Shaping a minibinder against a Bacillales kinase-domain protein

The starting design is a 68-residue minibinder that lays one strand alongside a strand of its target, a phosphoribulokinase/uridine kinase domain-containing protein from Bacillales. All structures and outcomes here are computed predictions, untested by experiment.

Target sequence: MKPIIVGIAGGSGSGKSTYCDIIAKELKDYQVDVVSTDDFYKKDLPKMISPVSNVEYDDFNHPDALDYNKLMEYLNNLLSAENPPEVVILEGIFTLYFEELRKMLDVKIFVDLDSDERMYRRISRNMKNWGVGFEEVATYYLDAAKHREIEFVLRTKNFADIVIHGNHLEGISKNIISCWISSMIRK

Starting binder: MKKVKAILLPDGDLFFFDEDDPEYGAFATTENGTLILEPVSDDDDFDDDDYAELLSEYKKLGKLITFN

The two are predicted to dock like this:
Amino acid sequence: MKPIIVGIAGGSGSGKSTYCDIIAKELKDYQVDVVSTDDFYKKDLPKMISPVSNVEYDDFNHPDALDYNKLMEYLNNLLSAENPPEVVILEGIFTLYFEELRKMLDVKIFVDLDSDERMYRRISRNMKNWGVGFEEVATYYLDAAKHREIEFVLRTKNFADIVIHGNHLEGISKNIISCWISSMIRK
Amino acid sequence: MKKVKAILLPDGDLFFFDEDDPEYGAFATTENGTLILEPVSDDDDFDDDDYAELLSEYKKLGKLITFN
């Protein structure tokens, strides 16, 4: 049986990783593999010049930062395995960006949250986890990350089958989506 | 897995609901082939009586659908 492939995208701080865990939990009776694109970033990142400040940054939010060929090789090996999972959930900011990858997805989900709320969640996490100052994290976001998200991530919402709200992750959408996936498996 | 209930409204939109929990449900619209889910209400003053009234009105206007 061919795996059902689920894509979850959204801006950084939208709740996409949390929602991935929620959906996987709803599908606990199936063999589910979760794949995070975070595991496939290049070691040698592209550079960008901020359009606001002219400062140079590592370009974490450009699609070229992702080792796309390594990701696609991993996915193809997983899907062609002798005993593949019943469901693969692919999660990442670029999940809906690449046309070839989108064509593989049976279900396309975008987790939507306003940029100010996403920035707040990102800053709070980075200050707590890494001891980084508010100004450093906020400056990077405003100088660099925001522009790339607008250009390459937020517009991919239009490719989604379903858009959910990042403040409503435990709502009915988890049951709509899990019911949909289950119906595909049973066919 | 929790059963999914919705009311199909006359304009084609869907109201997904739980009988007792307004925070759970969502109003769904379609935009260029994409289904967009929004919370029923983000108003802190939206109480159980408000919800019961809203649900009663939608049940009168639309068709009840259950998904398995």
């Amino acid at each position: 049986m061919k795996p059902i492939i689920v894509g979850i995208a959204g801006g950084s701080g939208s709740g996409k990783s949390t929602y991935c865990d929620i959906i996987a939990k709803e599908l606990k009776d199936y063999q589910v593999d979760v794949v995070s694109t975070d595991d496939f970033y290049k070691k040698d990142l592209p550079k960008m010049i901020s359009p606001v400040s002219n400062v140079e940054y590592d370009d974490f939010n450009h699609p070229d930062a992702l080792d796309y060929n390594k990701l696609m090789e991993y996915l193809n090996n997983l899907l062609s395995a002798e005993n593949p999972p019943e469901v693969v959930i692919l999660e990442g900011i670029f999940t809906l960006y690449f046309e070839e990858l989108r064509k593989m997805l049976d279900v396309k989900i975008f987790v939507d949250l306003d940029s100010d709320e996403r920035m707040y969640r990102r800053i709070s996490r980075n200050m707590k986890n890494w001891g980084v100052g508010f100004e450093e994290v906020a400056t990077y976001y405003l100088d660099a990350a925001k522009h790339r998200e607008i250009e390459f991530v937020l517009r991919t919402k239009n490719f989604a089958d379903i858009v959910i709200h990042g403040n409503h992750l435990e709502g009915i959408s988890k049951n709509i989506i899990s019911c949909w996936i289950s119906s595909m498996i049973r066919k | 897995m929790k059963k999914v209930k919705a009311i199909l409204l006359p304009d084609g939109d869907l109201f997904f609901f739980d009988e007792d929990d307004p925070e759970y449900g969502a109003f769904a619209t379609t935009e260029n082939g994409t289904l967009i889910l929004e919370p029923v209400s983000d108003d802190d003053d939206f109480d159980d009586d408000d919800y019961a009234e809203l649900l009663s009105e939608y049940k009168k206007l639309g068709k009840l659908i259950t998904f398995n």

On the binder's fourth strand, L35 and L37 form backbone hydrogen bonds with target V163, and L35 also pairs with target D161. Binder M1, V4, F16 and Y24 lean on the target helix carrying I172, N175, I176 and C179. Each mutant is built on the running best, initially this design, and its mutations carry forward only if it improves the prediction.

1. G25S, L35F and L37T alter a loop glycine grazing target H168 and I172, and the two pairing leucines, both resting on target I162. Compared with the running best, the mutant is predicted to bind far more loosely. It has no reliable placement. Disturbed strand packing is plausible, but no single mutation can be blamed.

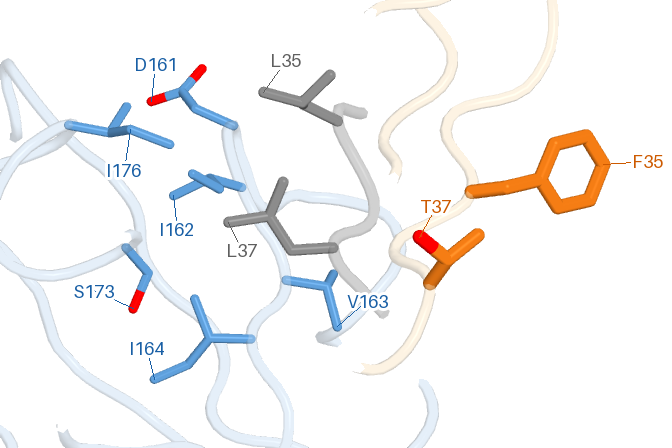
L37T and L35F overlaid on the earlier pose near target I162, V163 and I176, with old side chains gray, new ones orange and target residues blue. Throughout, dashed lines are the polar contacts of just the one model drawn; the description keeps to bonds found in a majority of the models.

2. P39Y replaces a fourth-strand proline lying against target H165 and H168. The thing to know is that it strengthens the predicted interaction, and it is kept. Y39 contacts target H168, G171 and I172 and hydrogen-bonds to the I172 backbone, while binder Y24 trades its bonds to target I172 and N175 for one to K174. The ring probably supplies both reach and a useful hydroxyl.

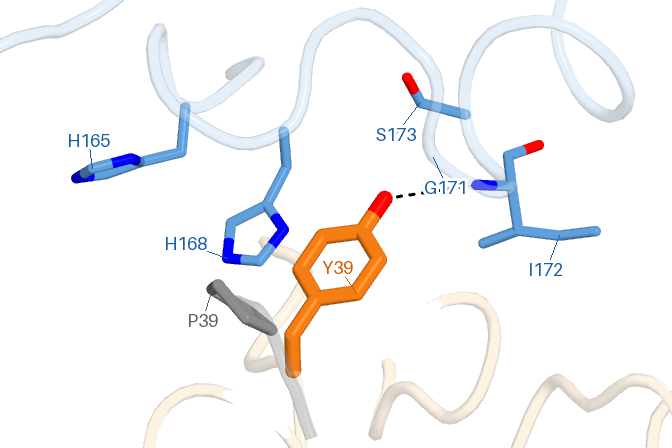
P39Y beside target H165, H168, G171 and I172.

3. L37M changes the strand leucine now touching target S173 and I176. Against the running best, the prediction is worse. Methionine retains only the I176 contact, suggesting that its flexible, unbranched chain fills this spot less well.

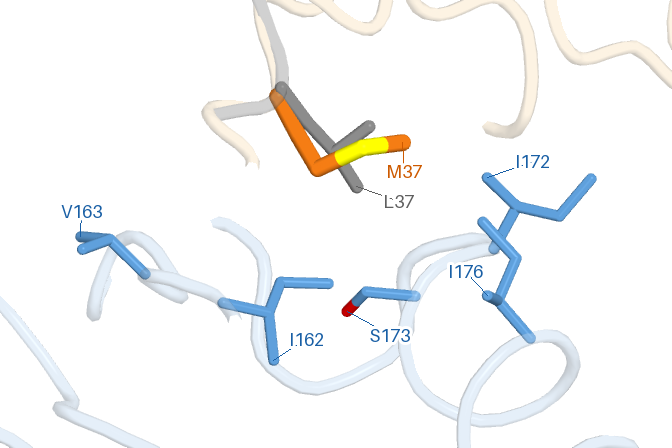
L37M with target I162, S173 and I176.

4. V4I, L8P and Y24F change a first-strand valine on target N175 and I176, a leucine of that strand with no lasting target contact, and a loop tyrosine touching target I172 and bonding to K174. Together they produce much looser predicted binding. The binder's position becomes uncertain. Proline lacks a backbone NH and may disrupt the strand, though its effect is not isolated.

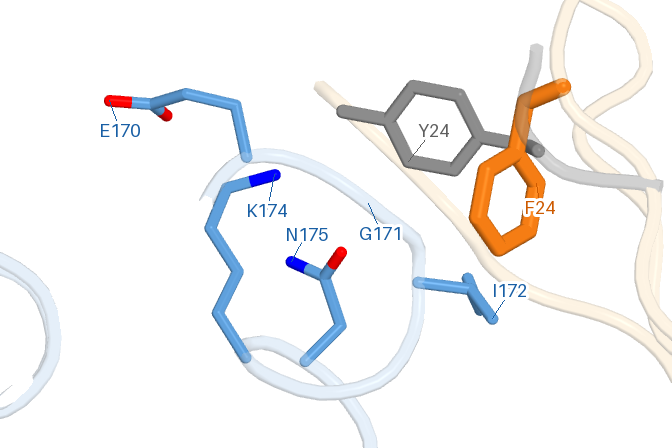
Y24F overlaid on the earlier pose near target I172, K174 and N175.

5. L35V shortens the residue that pairs with target D161 and V163 and rests on I162. It leaves the modelled interaction essentially alone and is not kept. Valine makes the same contacts, as might be expected where the backbone supplies the hydrogen bonds.

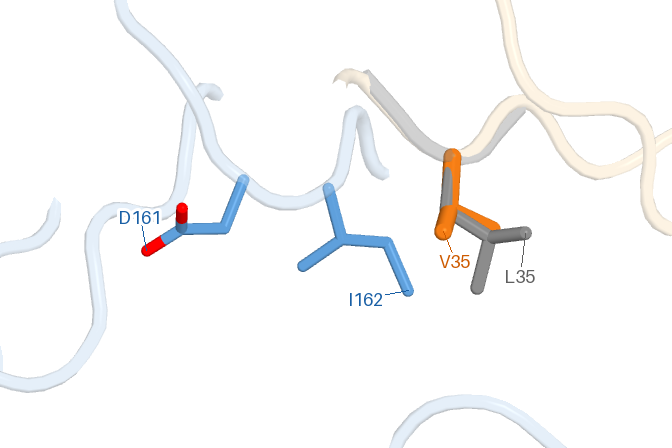
L35V beside target D161 and I162.

6. Y24K, T34I and N68D replace the tyrosine at target I172 and K174, a fourth-strand threonine bonded to the target A160 backbone and touching I162, and the terminal asparagine, whose backbone bonds to target R186. Versus the running best, the prediction is better, and all three carry forward. I34 gives up the hydrogen bond but covers target N158, A160, I162 and V163. K24 lies on target G171 and I172 and bonds to N175, despite the like charge of nearby K174. D68 forms a salt bridge with target R186, and binder Y39 gains a bond to the target S173 backbone. Any of these could contribute.

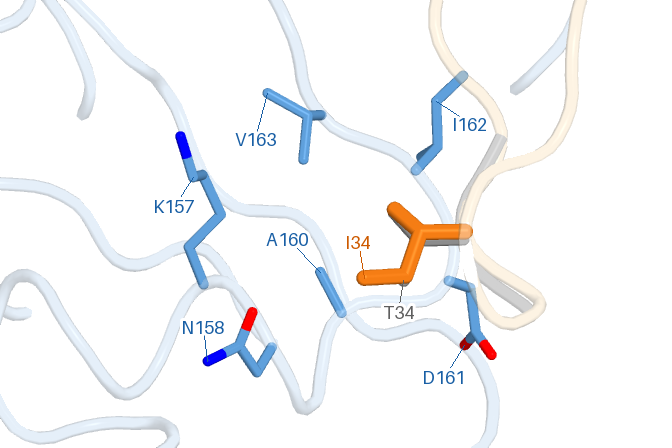
T34I among target N158, A160, I162 and V163.

7. K2M and I36L change a loop lysine skimming target N175 and a strand isoleucine now only brushing target V163. Compared with the running best, they produce tighter predicted binding, and both are kept. M2 settles against target L27, S178 and C179, L36 sits on target V163, and binder V4 reaches target I172. Added nonpolar contact is the likely benefit, with each mutation's share unknown.

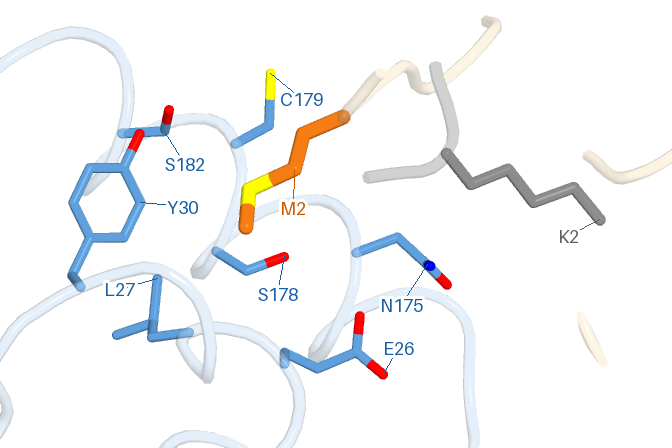
K2M near target L27, N175, S178 and C179.

8. S41Y enlarges a loop serine that just reaches target H168. The predicted interaction stays about the same, so serine remains. The tyrosine finds no lasting partner, while binder L37 gains contact with target I172 and binder Y39 loses its bond to target S173. Extra bulk here seems to offer little.

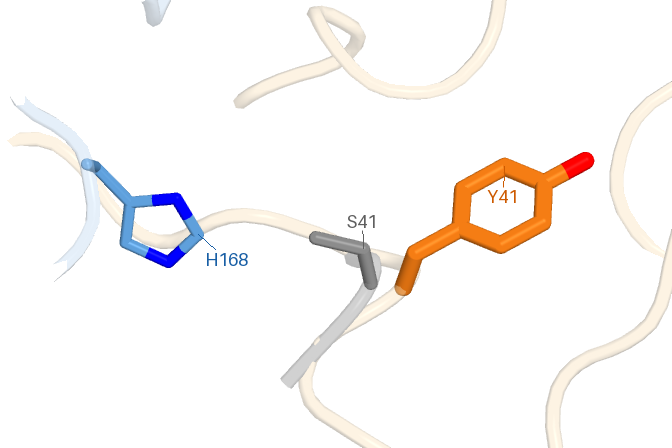
S41Y with target H168.

9. F16Y, A26Q and D42E alter a second-strand ring on target I172 and I176, a third-strand alanine grazing I172, and a loop aspartate hydrogen-bonded to target H168. Against the running best, the computed result is far worse. No dependable complex emerges. Polar groups may be unwelcome beside the target isoleucines, or the longer acid may miss its partner.

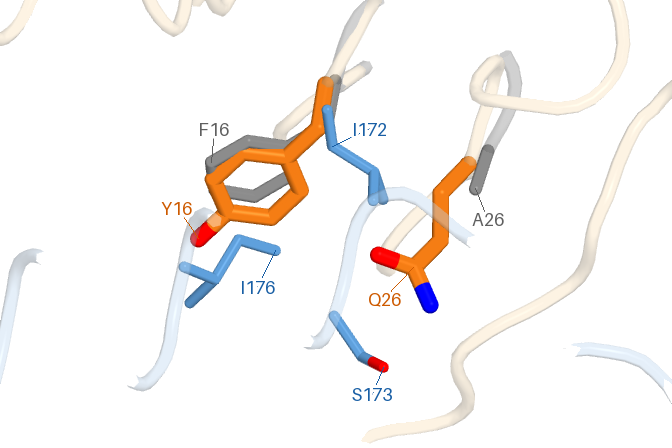
F16Y and A26Q overlaid on the earlier pose near target I172, S173 and I176.

10. K24A and L37I change the lysine at target G171, I172 and N175 and the leucine on target S173 and I176. The pair produces much looser predicted binding than the running best. A24 only skims target I172, and I37 touches target I162 in place of the helix. Both give up helix contact, so either could explain the drop.

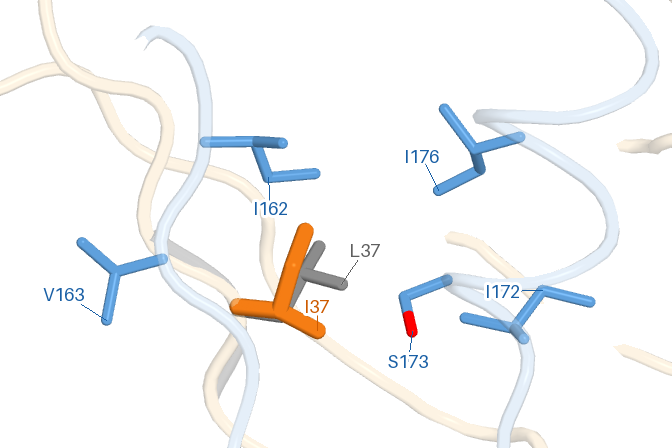
L37I with target I162, S173 and I176.

11. V4I, E31K and L36I alter the valine on target I172, N175, I176 and C179, a third-strand glutamate with no regular target partner, and the leucine on target V163. The point to note is that they greatly weaken the modelled interaction. I4 loses target I172, I36 only brushes target V163, K31 finds no partner, and binder M2 slips off target L27. The fit may depend on exact side-chain shape, although the charge reversal cannot be ruled out.

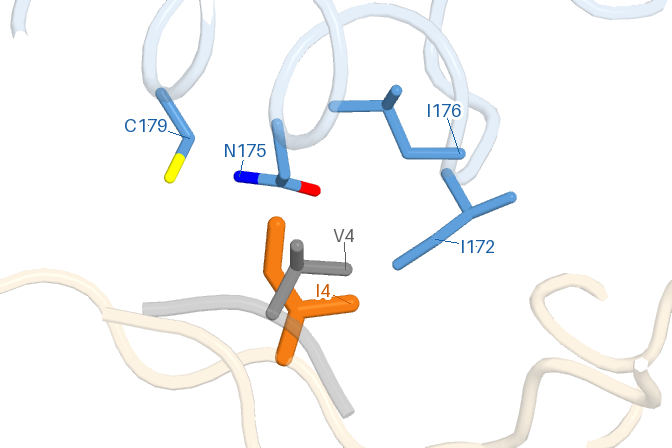
V4I beside target I172, N175, I176 and C179.

12. K24P, G33M and F67W replace the lysine bonded to target N175, a loop glycine grazing target D161, and a fifth-strand ring just reaching target C179. Versus the running best, the prediction is far worse. The mutant cannot be placed with confidence, so contacts offer no explanation. Losing glycine or adding proline may restrict the loops.

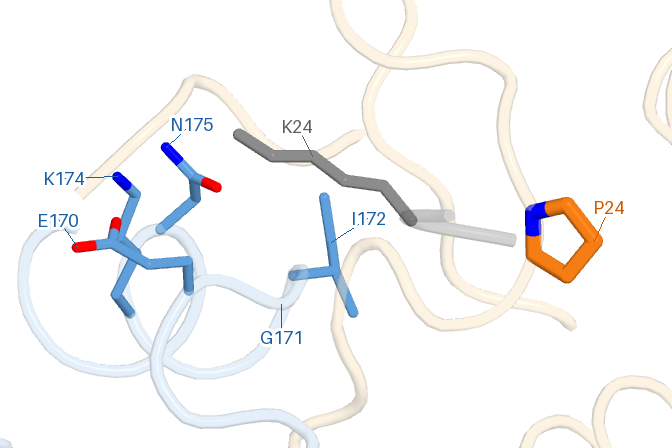
K24P overlaid on the earlier pose near target G171, I172 and N175.

13. F16I removes the ring resting on target I172 and I176. It produces looser predicted binding than the running best. Isoleucine touches both residues, but binder V4 loses target I172 and binder Y39 loses its bond to target S173. The larger, flat ring may help seat its neighbours.

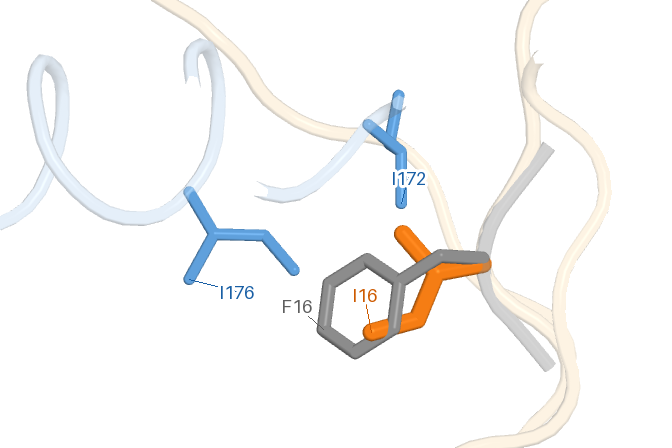
F16I against target I172 and I176.

14. I34G removes the side chain covering target N158, A160, I162 and V163. The thing to know is that this weakens the predicted interaction. Glycine merely grazes target A160 and D161. Lost packing and a more flexible strand are both likely costs.

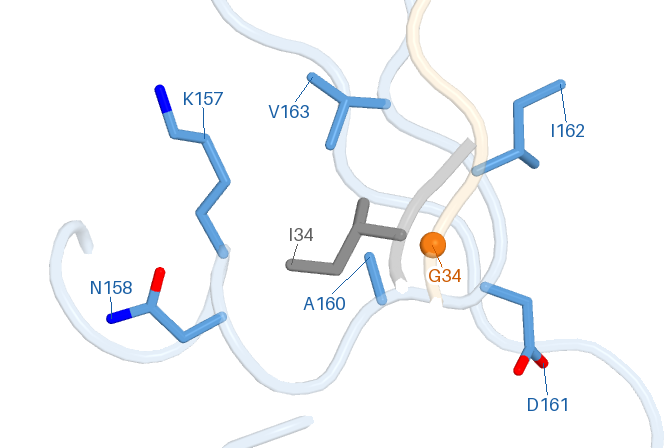
I34G near target N158, A160, D161 and I162.

15. K24Y and I34T restore the starting residues where the binder meets target N175 and A160, respectively, while Y39S removes the ring bonded to the backbone of target I172 and S173. Against the running best, the computed result is far worse. Y24 bonds to target K174 and T34 to the target A160 backbone, but S39 touches only target H168. The restored bonds apparently cannot offset the contacts lost across the three sites.

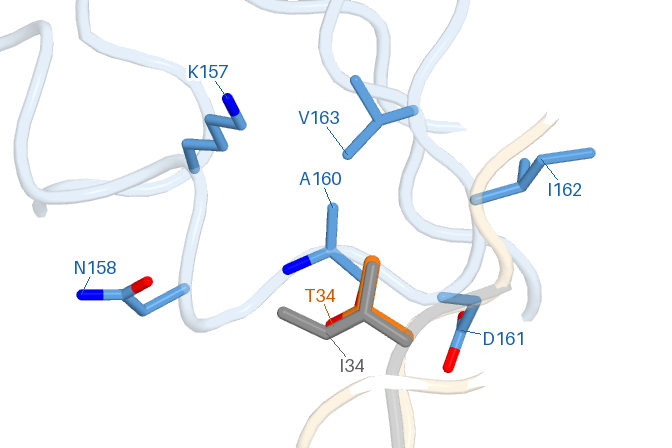
I34T with target N158, A160, I162 and V163.

16. V4Q, G33L and L35F change the valine on the target helix, the glycine near target D161, and the pairing leucine on target I162. They produce far looser predicted binding than the running best. No trustworthy arrangement is found. Both mutants containing L35F fare badly, hinting at crowding, but it is never tested alone.

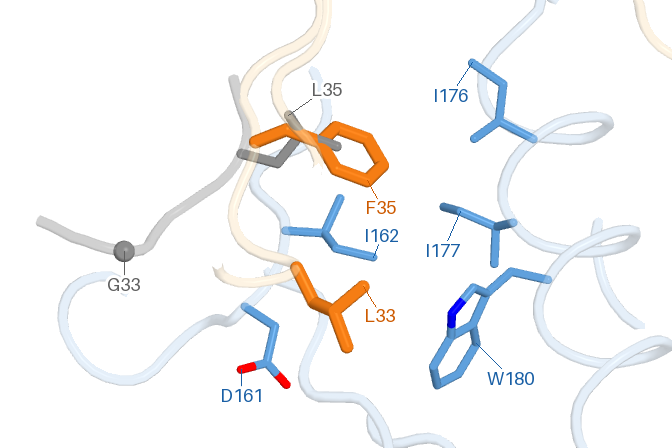
L35F and G33L near target D161, I162, I176 and W180.

17. Y39N replaces the tyrosine that spans target H168, G171 and I172 and bonds to the backbone of I172 and S173. This one mutation greatly weakens the modelled interaction. Asparagine keeps only target H168, and the binder shifts. Like serine and proline, it is probably too short to reach those backbone groups.

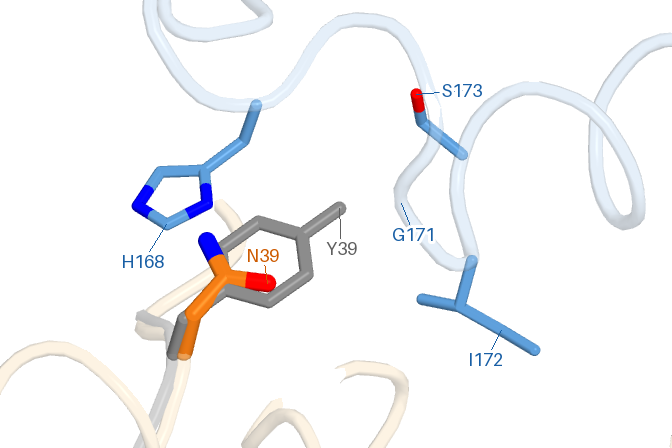
Y39N beside target H168, G171, I172 and S173.

18. M2W and F67V change the methionine on target L27, S178 and C179 and the phenylalanine skimming C179. Versus the running best, the prediction is far worse. The placement is too uncertain to read contacts from. Tryptophan may be too bulky, or valine may leave the binder's own fold underpacked.

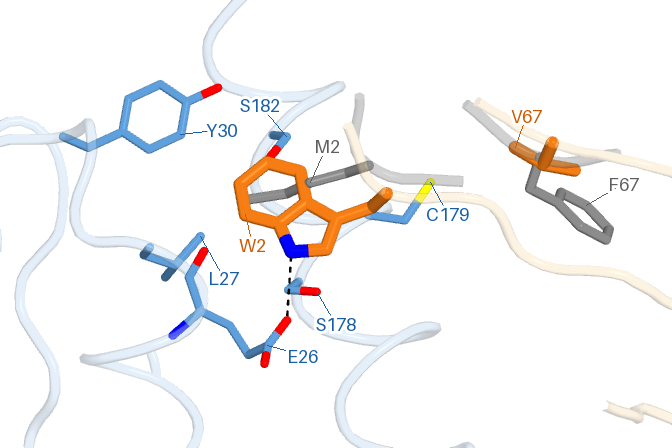
M2W and F67V near target L27, Y30, S178 and C179.

The best design overall is mutant 7, carrying K2M, Y24K, T34I, I36L, P39Y and N68D. It is predicted to bind far better than the start, and its interface is modelled with confidence.

Final binder: MMKVKAILLPDGDLFFFDEDDPEKGAFATTENGILLLEYVSDDDDFDDDDYAELLSEYKKLGKLITFD

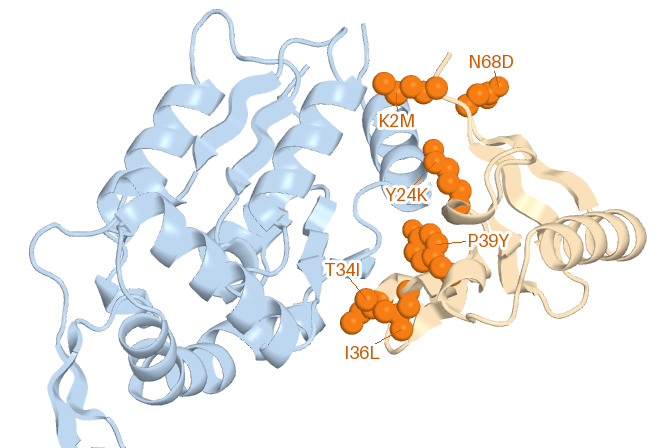
The final complex, with the target pale blue, the binder pale orange and side chains that differ from the start as orange spheres.

The predictions favor a binder that pairs a strand with target D161 and V163 and covers the helix from I172 to C179 with closely fitting, mostly nonpolar side chains. Single mutations give the firmest guidance. Binder position 39 favors tyrosine, which reaches the helix backbone; 37 favors leucine over methionine; 16 favors phenylalanine over isoleucine; and 34 favors isoleucine over glycine. Position 35 accepts leucine or valine.

Grouped mutations lend weaker support to binder M2, V4 and L36 for packing, and to K24, D42 and D68 for polar contacts. The predictions argue against short side chains at 39 and glycine at 34. More tentatively, they discourage proline at 8 or 24, large rings at 2 or 35, and added polar groups facing target I172 and I176.